Q: The target is a carboxypeptidase regulatory-like domain-containing protein from Bythopirellula.

Target sequence: MVAAILTASCGGCGSSDRSVVTGHVIRADGSPLALARVIAVSSDGDKTAYASTDTDGSYEITLGSEARGIPPGTYSVYLIEDRGVEEGKMKRTIAKKYTDPNTSGLSIDVVAGESKVFDITTDPP

Starting binder: GKKEALEKFEKSLEKVRKEIIKNPKDPKEKAEKLAEEFKEELKDPKIKALIAEEATKFLYSLPDYEEFKKSKKKLKAMERVMFYLIDIILKLN

In silico complex, binder last:
Amino acid sequence: MVAAILTASCGGCGSSDRSVVTGHVIRADGSPLALARVIAVSSDGDKTAYASTDTDGSYEITLGSEARGIPPGTYSVYLIEDRGVEEGKMKRTIAKKYTDPNTSGLSIDVVAGESKVFDITTDPP
Amino acid sequence: GKKEALEKFEKSLEKVRKEIIKNPKDPKEKAEKLAEEFKEELKDPKIKALIAEEATKFLYSLPDYEEFKKSKKKLKAMERVMFYLIDIILKLN
């Protein structure tokens, strides 16, 4: 019977339940913001989680290297775009406000036991 | 405390910027040396968060420097230092 599956998963979480947070970062024109860093700082400042976006703008935020998901709480988010090796791309493509968690206007409320999709559409410079 | 750590970090970033302007080489090694210089400060998660934010502000200021307006090669090298550094800082959990 499938009931035995439920008891094995609850014992792995030490001090908090983690929730998987994913999403996409897309510019106002619909193009994906690839190679960006999505950085999430908890409101008490004790946790800094981050992700890199893939070529389609997709990301999954983690706290450290070992476990999926991040602890519950409110996180202020900021973004860093990486122009990478693109020789012709020398200018910012997203608004400056996104570079500071206090001006970005981006916030994630993470609730224990609930996966979260947090999609970001960026304003132009 | 926090203020002193940030002031030290800003001065160290300025030093590396001057090194890159003089010789735009070895951005990964420069980032690794910076991260090592602050390894004790980075153990405090609140200081780590502040250092990451300061590194981001510094990264976004780079195009405003006259030396970087004149040389895309130097700008890209310093940007590489900053992206390596930010990645190192945020992976040290």
């Amino acid at each position: 019977m499938v009931a035995a599956i439920l008891t094995a998963s609850c014992g792995g979480c030490g001090s908090s339940d983690r929730s998987v947070v994913t999403g996409h970062v897309i510019r106002a024109d619909g193009s994906p913001l690839a190679l960006a860093r999505v950085i999430a700082v908890s409101s008490d400042g004790d946790k800094t989680a981050y992700a890199s976006t893939d070529t389609d703008g997709s990301y999954e935020i983690t706290l450290g290297s070992e476990a999926r998901g991040i602890p519950p709480g409110t996180y202020s988010v900021y973004l860093i775009e990486d122009r990478g090796v693109e020789e012709g791309k020398m200018k910012r493509t997203i608004a400056k406000k996104y570079t500071d968690p206090n001006t970005s206007g981006l916030s994630i409320d993470v609730v224990a036991g609930e996966s979260k999709v947090f999609d970001i559409t960026t304003d132009p410079p | 405390g926090k203020k002193e750590a940030l002031e030290k970090f800003e001065k160290s970033l300025e030093k590396v910027r001057k090194e890159i302007i003089k010789n735009p080489k070895d951005p990964k090694e420069k980032a690794e040396k910076l991260a090592e210089e602050f390894k004790e400060e980075l153990k405090d998660p609140k200081i780590k968060a502040l250092i990451a934010e300061e590194a981001t502000k510094f990264l976004y200021s780079l195009p405003d420097y006259e030396e970087f307006k004149k040389s895309k090669k130097k700008l890209k090298a310093m940007e590489r230092v900053m992206f390596y550094l930010i990645d190192i800082i945020l992976k040290l959990n």

A: All structures and effects on binding here are computed predictions, not measurements.

Q: Does Glu53→Arg, in the binder's third helix, leave binding intact?

A: Yes, predicted binding is essentially untouched. Glutamate rests against the target's Tyr78 and Pro101. Arginine keeps Pro101 and trades Tyr78 for a salt bridge to Asp100, while contacts around the target's Met90 reshuffle. Gains and losses may cancel, and the parent sequence stays.

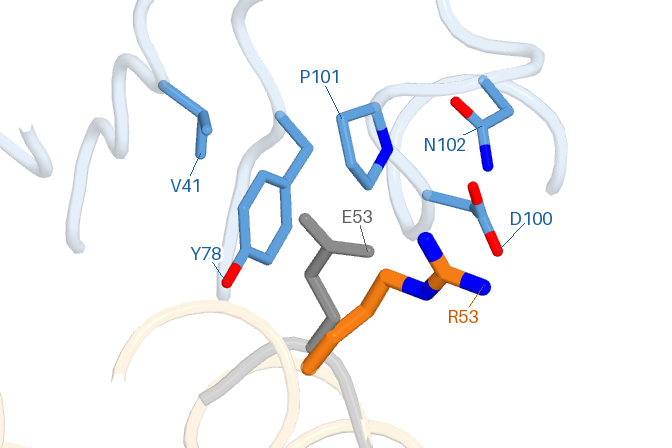
Glu53→Arg near Tyr78, Asp100 and Pro101, with the old side chain gray, the new one orange and target residues blue. Throughout, dashed lines are the polar contacts of just the one model drawn; only those that persist from model to model count as bonds in the text.

Q: Does the Lys46→Arg mutant bind less or more avidly than the parent sequence?

A: About equally, by prediction, so it is not kept. This third-helix lysine forms a salt bridge with the target's Asp46. Arginine instead leans on Asp46 and hydrogen-bonds to the backbone of Asp44, apparently an even exchange.

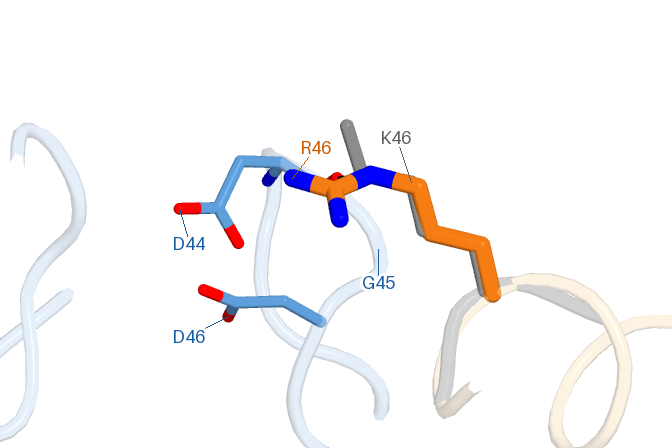
Lys46→Arg beside the target's Asp44, Gly45 and Asp46.

Q: Identify the impact of Lys76→Leu, in the fifth helix.

A: Predicted binding strength increases. Lysine only grazes the target's Val85 and Met90, whereas leucine settles against Met90, plausibly because a nonpolar side chain suits methionine better. This mutant becomes the parent sequence.

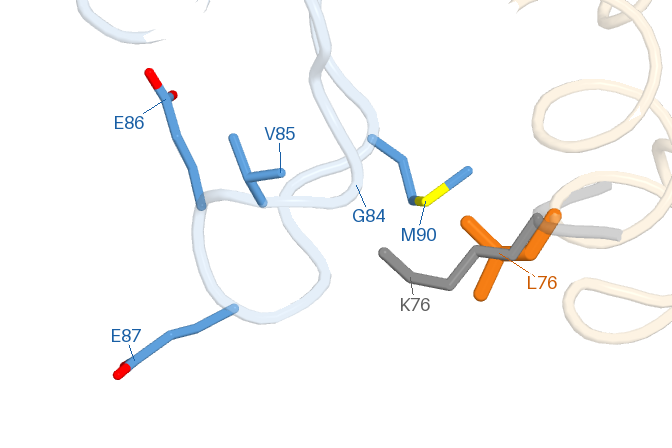
Lys76→Leu by the target loop carrying Val85 and Met90.

Q: Does Glu79→Gln weaken the interaction?

A: Yes, greatly, in the model. This fifth-helix glutamate pairs with the target's Arg83, which neutral glutamine hardly reaches. The binder's Lys46 and Arg80 also lose their salt bridges, so the charge may help seat the wider interface.

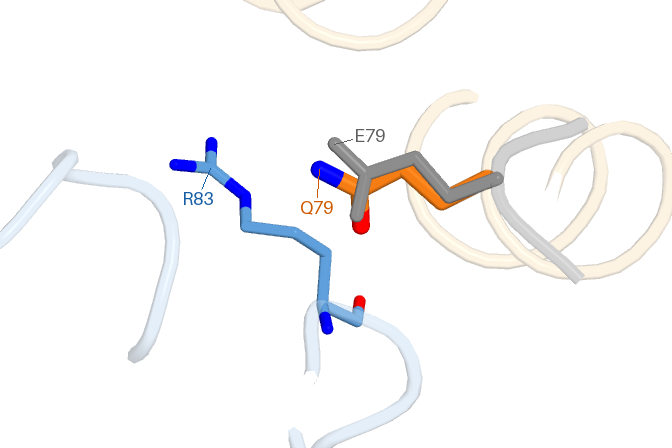
Glu79→Gln opposite the target's Arg83.

Q: Does Lys91→Phe leave binding intact?

A: No, it severely impairs predicted binding. Both side chains lie against the target's Tyr50 from the end of the fifth helix, so the contacts do not explain the drop.

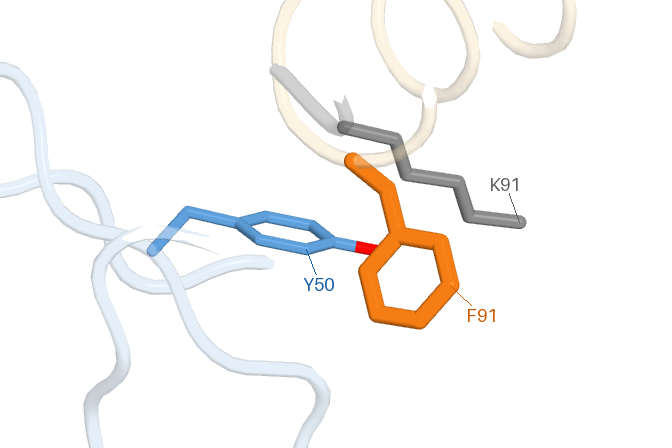
Lys91→Phe next to the target's Tyr50.

Q: Does the Glu53→Asp mutant bind less or more avidly?

A: Far less avidly, the prediction suggests, and its placement on the target becomes uncertain. Aspartate keeps the charge but is shorter. Since glutamate and arginine both reach the target's Pro101, length may matter more than charge here.

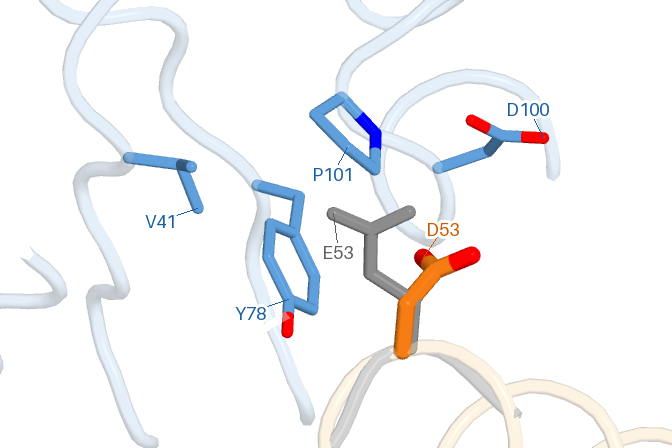
Glu53→Asp, overlaid on the parent's pose, near the target's Tyr78, Asp100 and Pro101.

Q: Identify the impact of Asp87→Tyr.

A: Predicted binding strength falls sharply, and no reliable binding arrangement emerges. The fifth-helix aspartate forms a salt bridge with Arg37 on a target strand. Tyrosine removes that charge pairing and adds bulk, and either could be responsible.

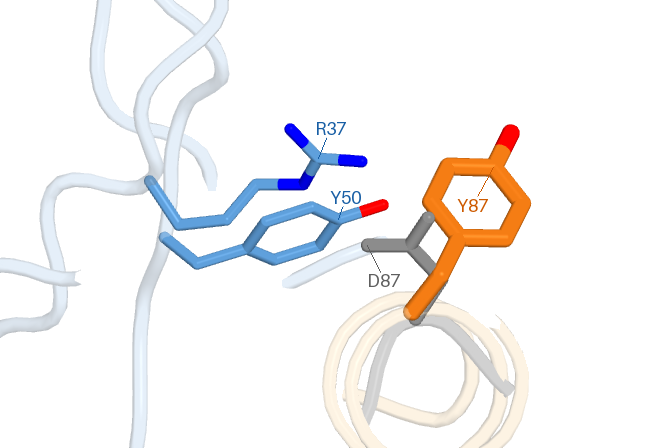
Asp87→Tyr, overlaid on the parent's pose, near the target's Arg37 and Tyr50.

Q: Does Leu76→Arg weaken the interaction?

A: Yes, the modelled interaction weakens. Arginine gives up leucine's contact with the target's Met90 and merely skims Gly88. As with the original lysine, a long, charged side chain seems a poorer partner for this spot.

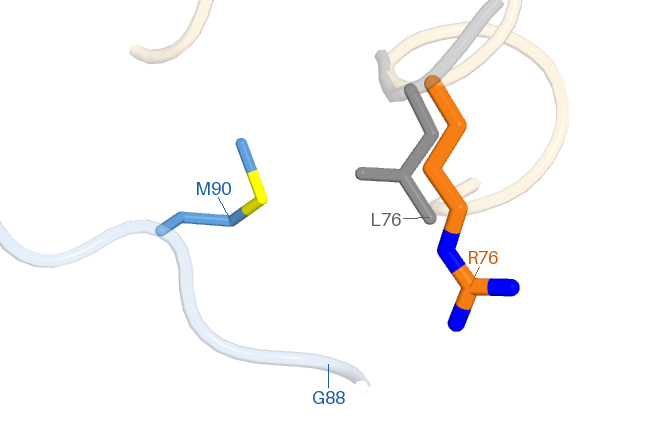
Leu76→Arg near the target's Gly88 and Met90.

Q: Does Tyr60→Phe leave binding intact?

A: No, predicted binding is badly impaired and the docking is uncertain. This third-helix tyrosine contacts the target's Arg92 and Thr99 and hydrogen-bonds to the backbone of Glu81. Phenylalanine lacks only the hydroxyl, which suggests that this bond anchors the binder.

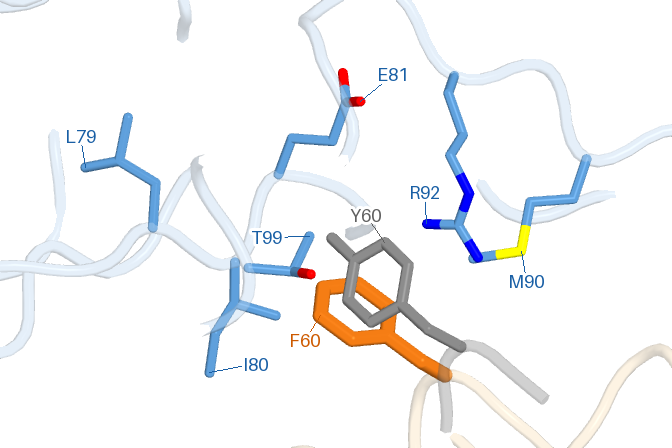
Tyr60→Phe among the target's Glu81, Arg92 and Thr99.

Q: Is the Lys48→Tyr mutant a less or more avid binder?

A: Less avid, as computed. From the third helix, lysine just brushes the target's Thr48. Tyrosine presses against it, and the binder's Asn93 gains a hydrogen bond to its backbone. But the binder's Phe83 loses the target's Arg37 and its Lys91 loses Tyr50, so the ring may shift the binder off better contacts.

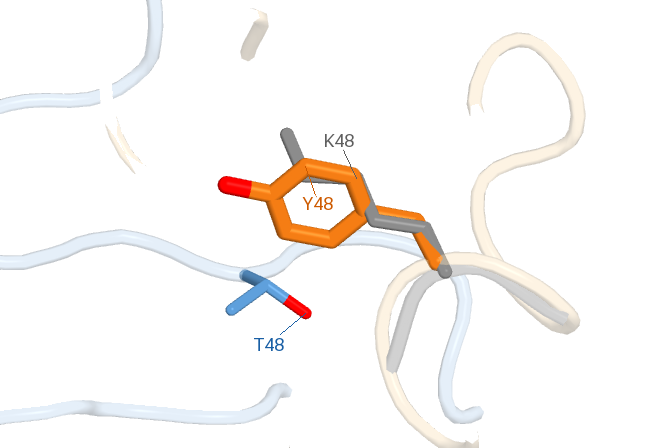
Lys48→Tyr beside the target's Thr48.

Q: Identify the impact of Leu90→Phe.

A: Predicted binding strength drops steeply. This fifth-helix leucine sits on the target's Ile39 and Tyr50. Phenylalanine keeps both and adds Thr48 and a backbone hydrogen bond to Tyr50, while the binder's Lys91 loses Tyr50. The added contacts bring no benefit, perhaps because a rigid ring fits these strands poorly.

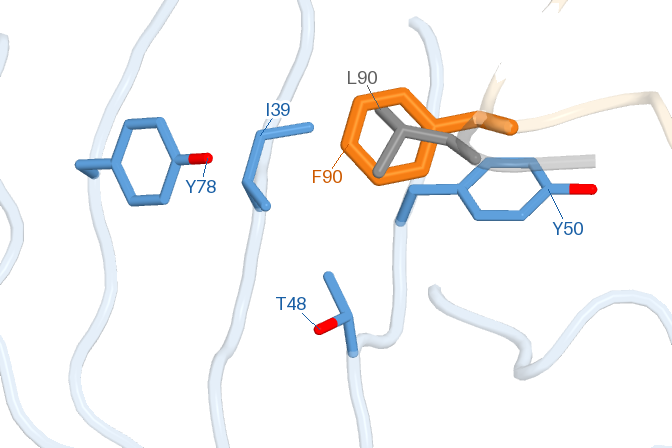
Leu90→Phe against the target's Ile39, Thr48 and Tyr50.

Q: Does Arg80→Lys weaken the interaction?

A: Yes, a large loss is predicted. Arginine bridges from the fifth helix to the target's Asp82, while lysine holds no lasting contact despite its equal charge. Arginine's reach and broad guanidinium group probably make the difference.

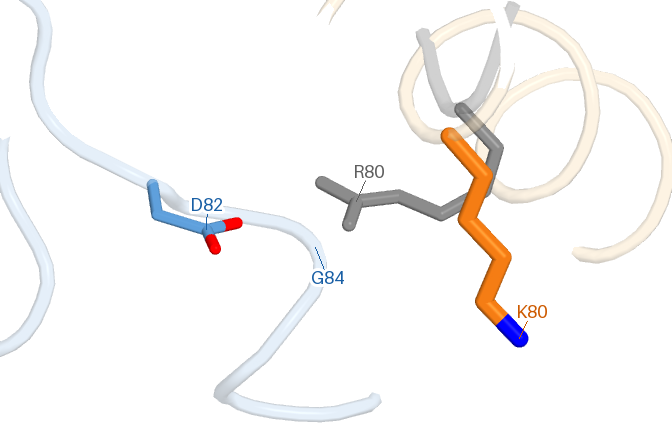
Arg80→Lys near the target's Asp82 and Gly84.

Q: Does Ala52→Leu leave binding intact?

A: Yes, and it improves predicted binding. This third-helix alanine lightly touches the target's Tyr78, and leucine also grazes Thr48. Meanwhile the binder's Glu53 leaves Tyr78 and nears the like-charged Asp100, and its Lys91 loses Tyr50. Leucine may fill a gap, but the contacts hardly explain the gain. This mutant is the new parent sequence.

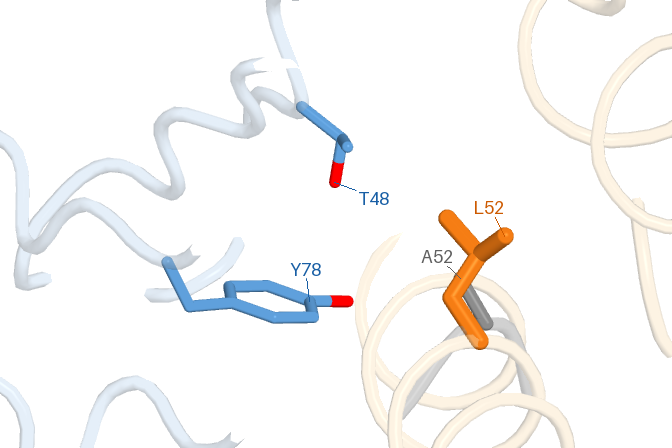
Ala52→Leu near the target's Thr48 and Tyr78.

Q: Does the Leu90→His mutant bind less or more avidly?

A: Much less avidly, by prediction, with no dependable placement. Histidine puts a polar ring where leucine meets the target's Ile39 and Tyr50. Together with phenylalanine, this suggests the site prefers a branched aliphatic side chain to a ring.

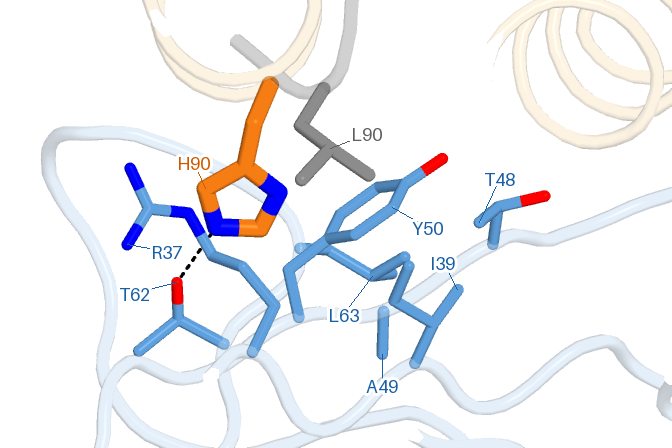
Leu90→His amid the target's Arg37, Ile39, Thr48 and Tyr50.

Q: Identify the impact of Lys48→Val.

A: Predicted binding strength is about the same, and the parent sequence stays. Lysine now has no consistent target contact, and valine only skims the target's Thr48. This peripheral position seems to accept a small side chain more readily than tyrosine's ring.

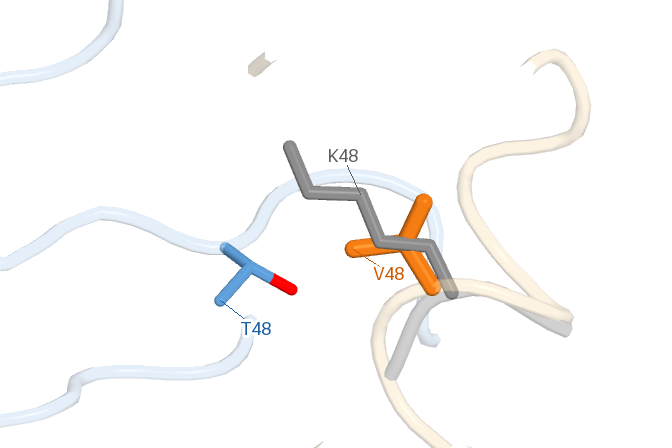
Lys48→Val beside the target's Thr48.

Q: Does Thr56→Met weaken the interaction?

A: Yes, the predicted interaction is far weaker. This third-helix threonine nestles against the target's Tyr78 and Ile80. Methionine keeps both and reaches Thr99, while the binder's Lys46 loses the target's Gly45. Crowding is possible, though the contacts do not show it.

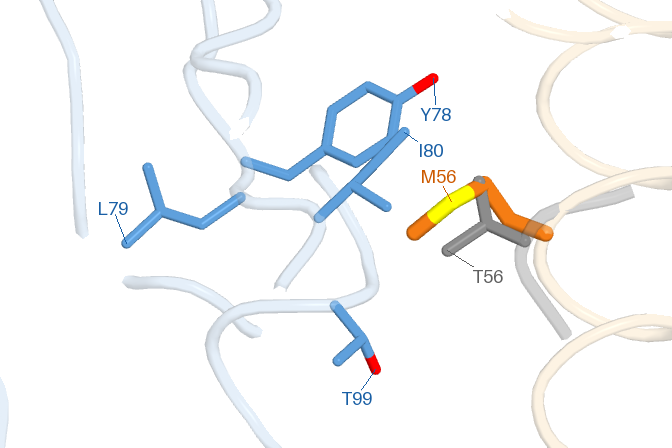
Thr56→Met against the target's Tyr78, Ile80 and Thr99.

Q: Does Pro63→Glu leave binding intact?

A: Yes, and predicted binding improves, so the substitution is kept. Both residues only graze the target's Arg83 and Met90 from the third helix. However, the binder's Tyr60 gains another hydrogen bond to the target's Glu81 and a contact with Arg83, and its Thr56 reaches Thr99. Replacing proline may let the helix settle, and a negative charge may suit Arg83, although no salt bridge appears.

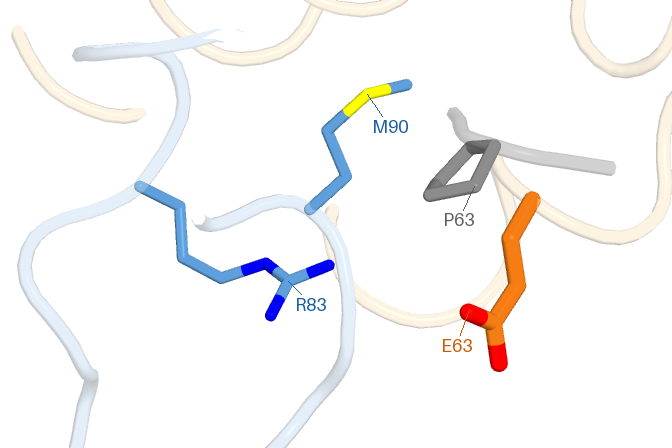
Pro63→Glu near the target's Arg83 and Met90.

Q: Which design is best overall?

A: The one carrying Lys76→Leu + Ala52→Leu + Pro63→Glu. It is predicted to bind far better than the starting binder, with a confidently modelled interface.

Final sequence: GKKEALEKFEKSLEKVRKEIIKNPKDPKEKAEKLAEEFKEELKDPKIKALILEEATKFLYSLEDYEEFKKSKKKLLAMERVMFYLIDIILKLN

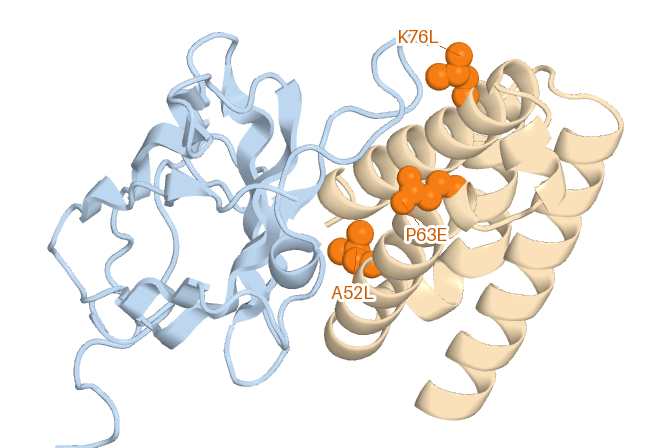
The final complex, with the target pale blue, the binder pale orange and the side chains that differ from the start as orange spheres.

Q: What does this target want from a binder?

A: The predictions favor matched charges along the fifth helix: Glu79, Arg80 and Asp87 facing the target's Arg83, Asp82 and Arg37. On the third helix, they favor Tyr60 with its hydroxyl toward the target's Glu81, compact Thr56 against Tyr78 and Ile80, and a long side chain at binder position 53.

Leucine is favored at binder position 90, over the target's Ile39 and Tyr50, and at 76, against Met90. The binder's Phe83 and Ile86 cover the target's Ile80, though neither is varied here. The gains all come where the original side chain scarcely meets the target, at binder positions 52, 63 and 76, with leucine preferred at 52 and glutamate at 63.

The predictions argue against a positive charge at binder position 76, the rings tried at 48, 87, 90 and 91, and methionine at 56. They also disfavor conservative-looking substitutions that remove a needed charge, hydroxyl or reach, as at 79, 60, 53 and 80.